Side-chain swaps in a minibinder against an epoxide hydrolase

Target, an epoxide hydrolase from the Terrabacteria group (possibly one domain of it): MTTTEEFMSALQNAESSKDPSGLVALHAGDVTLSNLTSKTWKGTEGAQEFWERYLGDFETIHSEFTHHHESGGQGVMEWNAKGKLKNGDDIEYRGVSIIEIKDGKVGAFRTYYDSAAFVNPAQD

Starting binder, 89 residues: NNSDAEGFGHLTRKELREIRSDLKESLRILKKNYGVDIDVDAKTATLKEVEDFIEKVEKFIKKNPLEVDPIDKYFFYLFFKRVKRYVNQ

Modelled complex:
Amino acid sequence: MTTTEEFMSALQNAESSKDPSGLVALHAGDVTLSNLTSKTWKGTEGAQEFWERYLGDFETIHSEFTHHHESGGQGVMEWNAKGKLKNGDDIEYRGVSIIEIKDGKVGAFRTYYDSAAFVNPAQD
Amino acid sequence: NNSDAEGFGHLTRKELREIRSDLKESLRILKKNYGVDIDVDAKTATLKEVEDFIEKVEKFIKKNPLEVDPIDKYFFYLFFKRVKRYVNQ
């Protein structure tokens, strides 16, 4: 199993269990993580916080990985995510995530997703 | 009904619980993810206090357009919409 495949499996396990510890264990000690915000999380504590924050956004969440490719120390994953917010509303969105691989560990994580699913509903 | 004393008028017990649950979760998100403490008690907040909270969060989002996660913004806006809908029914 490739590092990217291990990452995808560990992410799905974290989603179903609400426990990111197995996922965080795949990260290098000097990992960096980014999402659509300007914040960068760093190191093992940063990875723990990043994934806890991700899981904490949802009552339930599941990622279906539709395509992936690993080459040159980089993994690219296309996905669809379905879930439920803590107010009971259903959500569904899609995106792309990238890992940089360092000695068989995740050295960097960057995610980009279609934020159109999260358009301000207060317009009505 | 208990909602009248707090300014919520016609809200059912269920509707009031939903508003208070959304307020509690919004406070948790602000503190945990953004280090923002807003002094309001989700269990006892009046309509005025909820409206003041909404205004503060709207200002925070406006001042920090690249800091607030789209999913968190979406949760806040769903809460704002629910308050507006229930208060105006």

The target site combines a hydrophobic patch (Leu36, Phe58, Leu85, Phe118) with a polar edge (Arg53, Gly56, Asp57) and loops carrying Ser38, Asn87 and Pro121. The binder lays helix 4 across the patch, using Pro70, Ile71 and Tyr74. Its helix 2 meets the polar edge, and the loop before helix 4 hydrogen bonds to target Ser38.

All structures and changes in binding here are predicted, not measured. Each variant is built on the current lead, initially the starting binder, and compared with it. Swaps always refer to binder residues.

Following Leu66Ala + Phe75Lys, the binder is predicted to hold the target less tightly. Ala66, in the loop, keeps only the backbone-to-backbone hydrogen bond to target Ser38. In helix 4, Phe75 rests against target Asn87, whereas lysine turns to target Asp57 and forms a salt bridge. Binder Glu67 and Asp69 lose their bonds to target Ser38 and Tyr113. The new charge pairing apparently does not cover these losses, and both swaps are dropped.

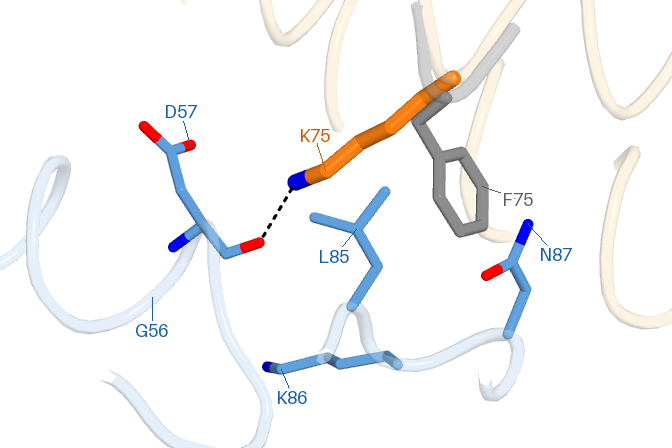
Phe75Lys near target Asp57 and Asn87, with the old side chain gray, the new one orange and target residues blue. Only one of the repeated predictions is pictured each time, with dashes for its possible hydrogen bonds; the text follows the consensus of the predictions, so the two can differ.

Once Arg28His + Leu78Ile is in the sequence, computed affinity is lower. Arg28 reaches from helix 2 to the backbone of target Gly56, while the shorter histidine finds no lasting partner. In helix 4, Ile78 keeps leucine's contact with target Asp89 but loses Pro121. Either loss could matter, and the lead stands.

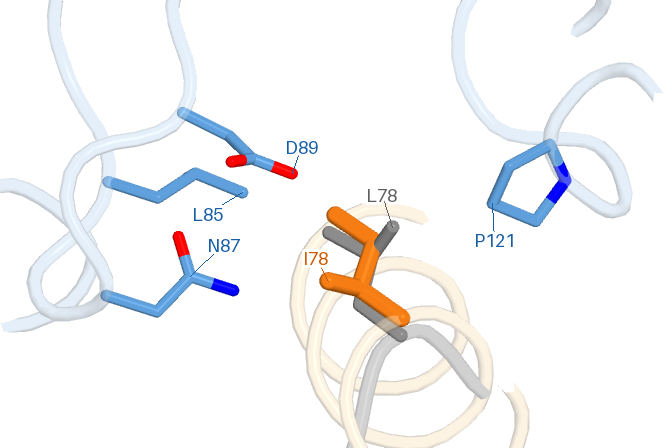
Leu78Ile beside target Asp89 and Pro121.

Relative to the current lead, Arg28Ala + Leu66Met is expected to bind worse and is set aside. Met66 preserves the backbone bonds to target Ser38, but Ala28 cannot reach target Gly56. That makes the missing arginine the likelier cause, even though its removal also takes a positive charge away from target Lys86.

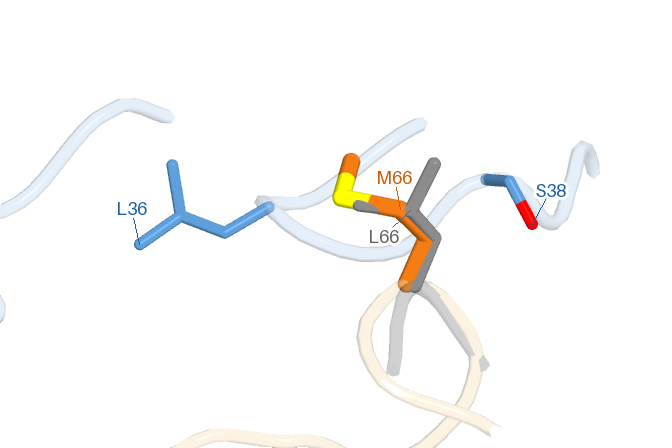
Leu66Met beside target Leu36 and Ser38.

With Glu67Tyr + Arg82Glu, predicted binding is far weaker, and the pair is discarded. No reliable bound arrangement emerges, so the new contacts are unknown. The swaps replace a loop carboxylate that bonds to target Ser38 with a bulky ring, and reverse a helix 4 charge that only grazes target Asn87.

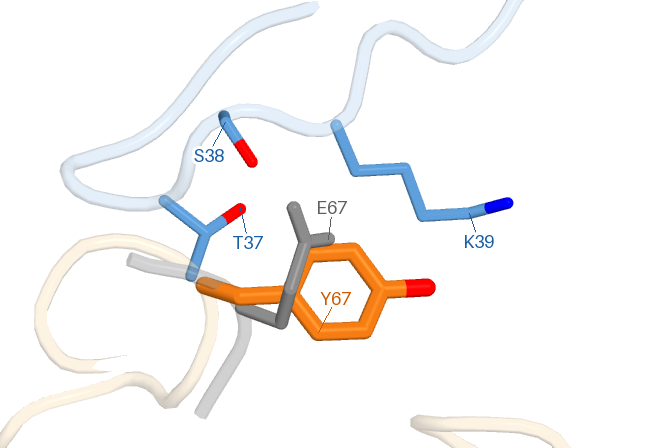
Glu67Tyr near target Thr37, Ser38 and Lys39.

Once Asp22Phe + Tyr74Thr is in place, modelled affinity falls. Phe22, in helix 2, turns a glancing contact with target Asn87 into real packing. Tyr74, however, spans target Leu85, Phe118, Val119 and Pro121, and threonine retains only Phe118, adding a bond to its backbone. A small polar group probably covers this greasy surface poorly. Neither swap is kept.

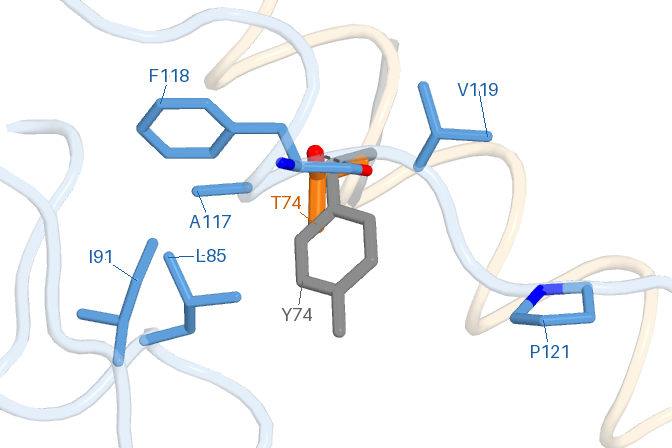
Tyr74Thr among target Leu85, Phe118, Val119 and Pro121.

Against the current lead, Glu25Leu + Arg28Gln is predicted to bind far worse and is dropped. The complex is too uncertain to read. In the lead, binder Glu25 lies at the fringe of target Gly56 and Lys86, and Arg28 bonds to Gly56. Removing both helix 2 charges may unsettle this edge.

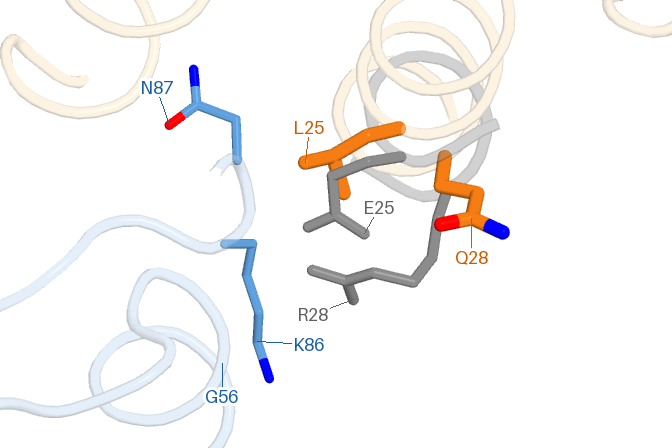
Glu25Leu and Arg28Gln near target Gly56, Lys86 and Asn87.

Following Leu78Phe + Lys81Ala, the binder is expected to bind less tightly. Phe78 touches target Asn87 and Asp89, and Ala81, further along helix 4, touches target Ala122. Both give up target Pro121, as does binder Tyr77, and binder Asp69 loses its bond to target Tyr113. The larger ring may shift how the helix sits. The lead is unchanged.

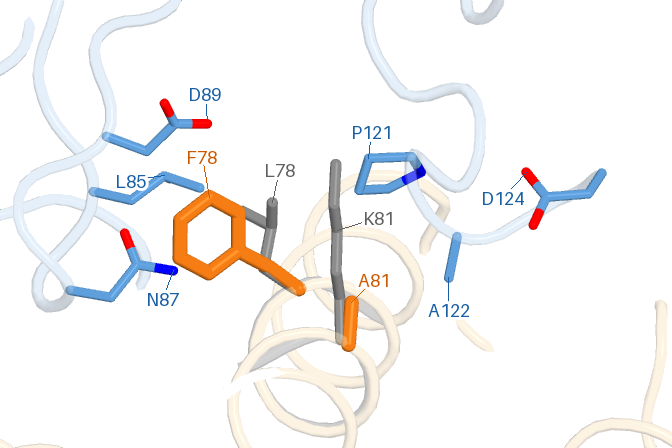
Leu78Phe and Lys81Ala near target Asn87, Asp89, Pro121 and Ala122.

Once Tyr34Glu + Tyr77Lys is in the sequence, predicted affinity is about the same. In helix 2, Tyr34 packs against and hydrogen bonds to target Arg53, but glutamate does neither, despite its complementary charge. In helix 4, Lys77 leaves target Asn120, keeps Pro121 and bonds to the Val119 backbone. Binder Arg28 gains a salt bridge to target Asp57. Gains and losses may cancel, and the pair is not adopted.

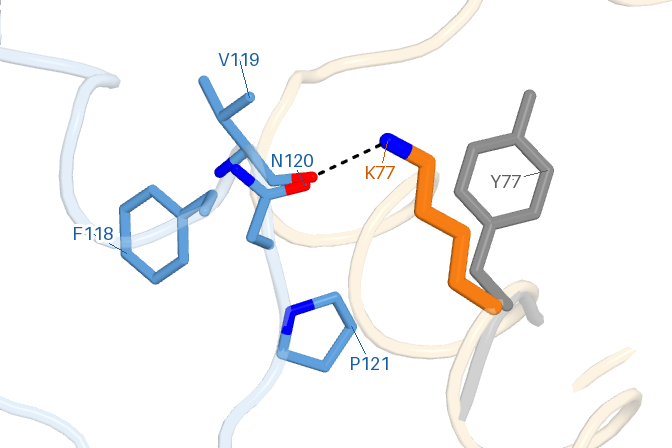
Tyr77Lys beside target Val119, Asn120 and Pro121.

Relative to the current lead, Phe75Val + Tyr77Phe binds worse in the prediction. Phe77 preserves tyrosine's packing with target Asn120 and Pro121. Val75 trades target Asn87 for Leu85, and binder Ile71 slips off target Asp57. Suspicion falls on valine, which is smaller and less suited to a helix. Both swaps are dropped.

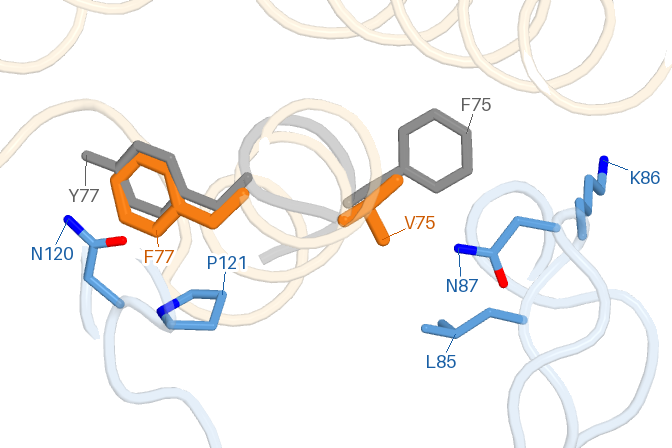
Phe75Val and Tyr77Phe near target Leu85, Asn87, Asn120 and Pro121.

With Glu67Gln + Lys81Pro, computed binding is far weaker, and no dependable complex is found. Glutamine removes the charge from the side chain bonding to target Ser38. Proline replaces a lysine that rests on target Pro121 and, lacking a backbone NH, could distort helix 4. Their effects cannot be separated, and the lead stays.

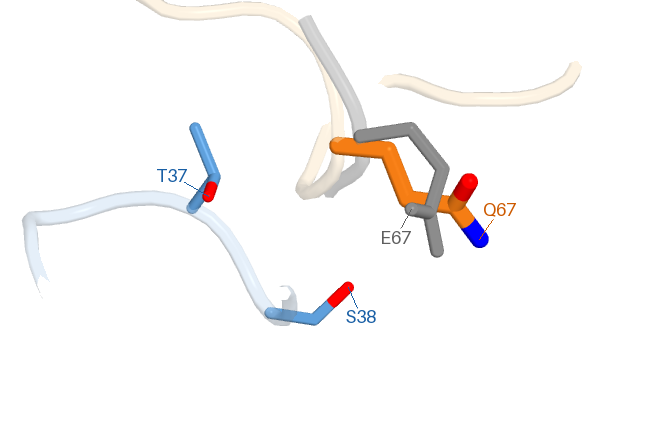
Glu67Gln beside target Thr37 and Ser38.

Once Tyr77Met + Lys81His is in place, expected affinity is essentially unchanged. Both positions give up firm packing around target Pro121 for glancing contacts, while binder Arg85 gains a salt bridge to target Asp124. This suggests that packing on Pro121 is dispensable or easily offset. The variant is not carried forward.

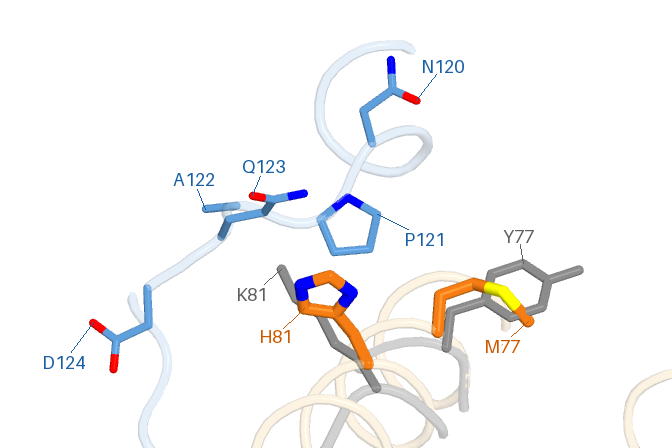
Tyr77Met and Lys81His along target Asn120 to Asp124.

Compared with the current lead, Leu66Phe + Glu67Asp is predicted to bind worse and is set aside. Asp67 still bonds to target Ser38, but Phe66 keeps only the backbone-to-backbone link to it, and binder Tyr34 leaves target Arg53. A bulkier residue beside a shorter acid may reposition the loop enough to affect the polar edge.

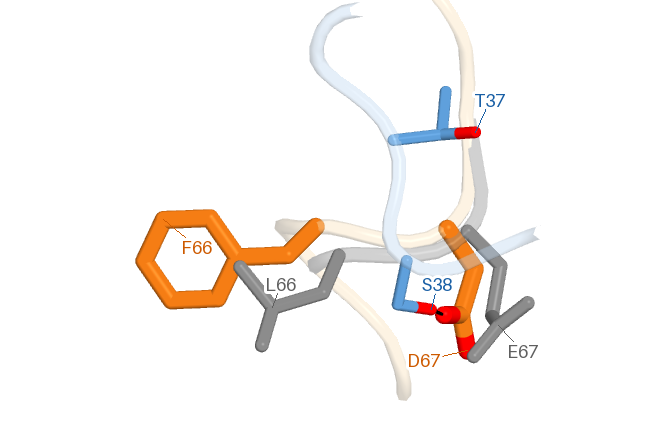
Leu66Phe and Glu67Asp beside target Thr37 and Ser38.

Following Arg28Tyr + Glu67Leu, modelled binding is far weaker. Tyr28 makes no stable contact in place of arginine's bond to target Gly56. Leu67 has no polar side chain to offer target Ser38 and merely brushes it and Thr37. Polar anchors on both helix 2 and the loop are gone, which plausibly explains the size of the drop. The lead stands.

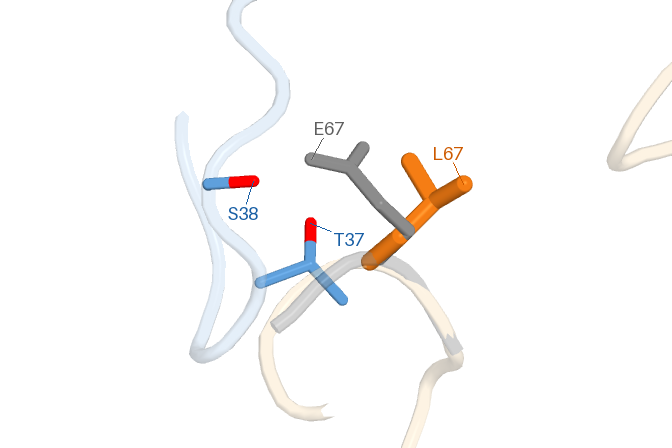
Glu67Leu beside target Thr37 and Ser38.

Once Arg28Tyr + Tyr77Leu is in the sequence, predicted affinity is lower, so it too is dropped. Tyr28 again misses target Gly56, while Leu77 keeps target Pro121 but loses Asn120. A new salt bridge from binder Asp72 to target Arg53 does not rescue it. The milder decline than with Arg28Tyr + Glu67Leu suggests that position 67 tolerates leucine less well than position 77.

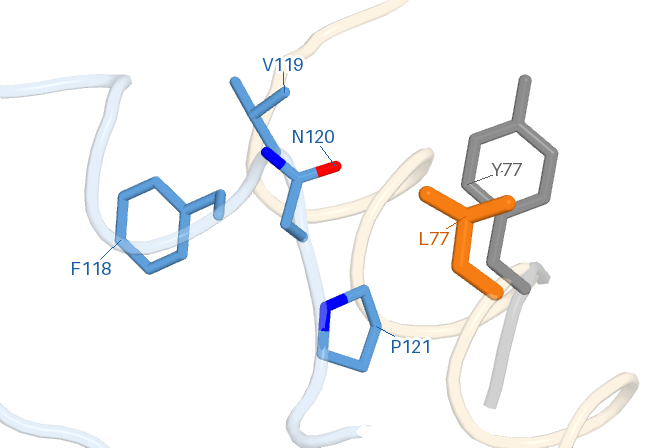
Tyr77Leu beside target Asn120 and Pro121.

Relative to the current lead, Asn33Asp + Asp69Glu is expected to bind worse. Asp33, in helix 2, adds a salt bridge to its packing with target Arg53. Glu69, in the loop, also pairs with Arg53 and trades a bond to target Tyr113 for one to Asn35. Meanwhile binder Arg28 loses target Gly56, and binder Tyr34 no longer packs against Arg53. The new pairings seem to displace useful contacts, and neither swap is kept.

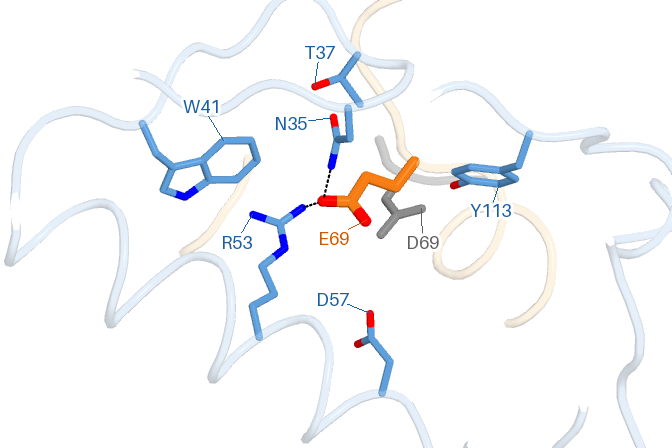
Asp69Glu among target Asn35, Thr37, Arg53, Asp57 and Tyr113.

With Leu66Phe + Tyr74Arg, the binder is predicted to bind far less tightly, and its placement is unreliable. Phe66 is less damaging when paired with Glu67Asp, which points toward Arg74. It puts a charge where a ring covers target Leu85 and Phe118, probably a poor exchange. The pair is discarded.

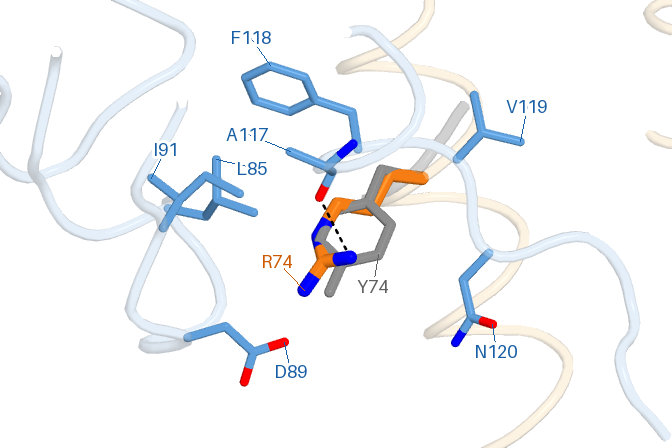
Tyr74Arg near target Leu85, Ile91 and Phe118.

Once Asn33Glu + Phe75Gln is in place, computed affinity is far lower, and the lead is retained. Asn33 packs against target Arg53 and Phe75 against target Asn87 in the lead, but this variant gives no trustworthy complex to compare. Losing the ring may matter, since lysine and valine at position 75 also appear in weaker variants.

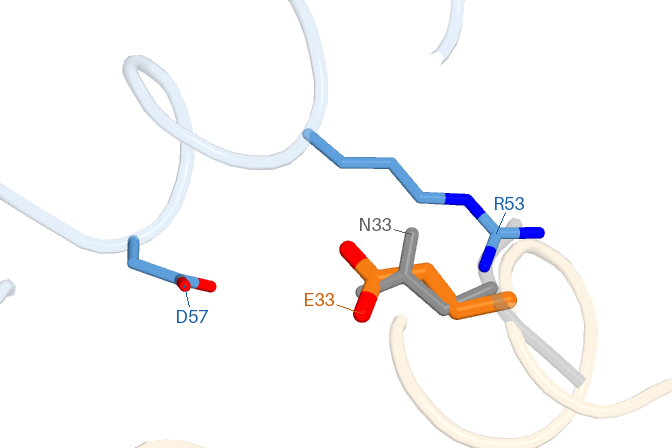
Asn33Glu near target Arg53 and Asp57.

Against the current lead, Asp72Glu + Tyr77Arg is predicted to bind better and becomes the new lead. In helix 4, the longer Glu72 packs against target Asp57, although their like charges remain close. Arg77 gives up target Asn120 and Pro121 and only grazes Phe118. Binder Asp69 gains a bond to target Asn35, while Ile71, Tyr74 and Lys81 each shed some packing. These contacts do not clearly explain the gain, and neither swap can be credited alone.

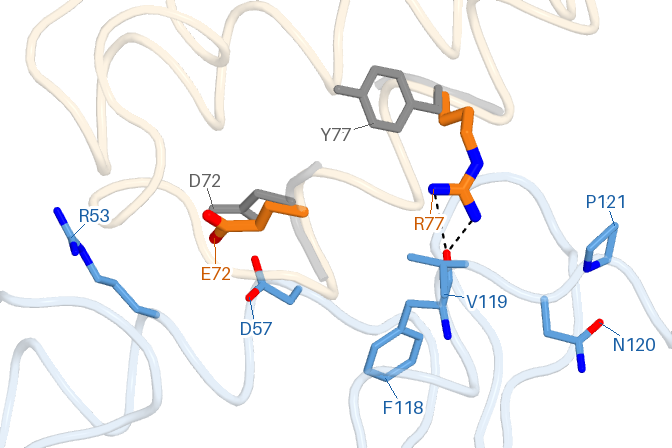
Asp72Glu and Tyr77Arg near target Arg53, Asp57, Phe118 and Pro121.

Following Asn2Leu + Leu66Lys, added to that lead, the binder is expected to bind more tightly, and both swaps are kept. Position 2, in helix 1, has no lasting target contact before or after. Lys66 keeps the backbone-to-backbone bond to target Ser38 and restores a further backbone bond that Leu66 lacks in the current lead. Lysine may suit the loop's shape, though an indirect effect of Leu2 is also possible.

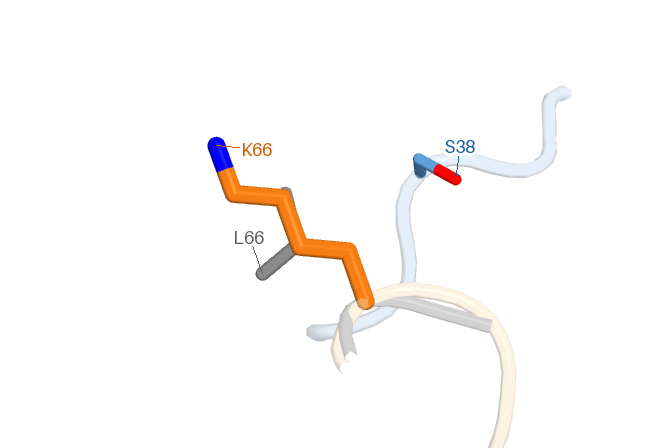
Leu66Lys beside target Ser38.

The best design carries Asn2Leu + Leu66Lys + Asp72Glu + Tyr77Arg. It is predicted to bind far better than the starting binder, with a confidently modelled interface in which binder Glu72 also forms a salt bridge to target Arg53.

Final binder: NLSDAEGFGHLTRKELREIRSDLKESLRILKKNYGVDIDVDAKTATLKEVEDFIEKVEKFIKKNPKEVDPIEKYFFRLFFKRVKRYVNQ

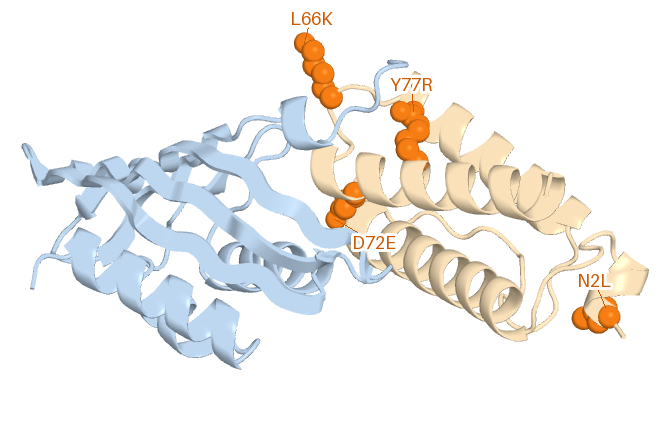
The whole final complex, with the target pale blue, the binder pale orange and side chains that differ from the start as orange spheres.

For this target, the predictions favor a hydrophobic helix face held between polar anchors. Binder Pro70, Ile71 and Tyr74 cover target Leu36, Phe58, Leu85 and Phe118, with Phe75 against target Asn87 and Leu78 against target Asp89. Positions 70 and 71 are untested, but the variants support rings at 74 and 75 and leucine at 78. At the polar edge, they favor Arg28 reaching the target Gly56 backbone and Glu72 near target Arg53 and Asp57. The loop does best with its backbone bonded to target Ser38, lysine at 66 and glutamate at 67, although Glu67's own bond is not evident in the final model. Position 77 accepts long, flexible side chains, and packing on target Pro121 appears optional.

The predictions argue against replacing Arg28, removing the acid at 67, putting small or charged residues at 74 or 75, placing proline at 81, and adding salt bridges at the expense of existing contacts. Since every variant pairs two swaps, these preferences for individual positions remain inferences.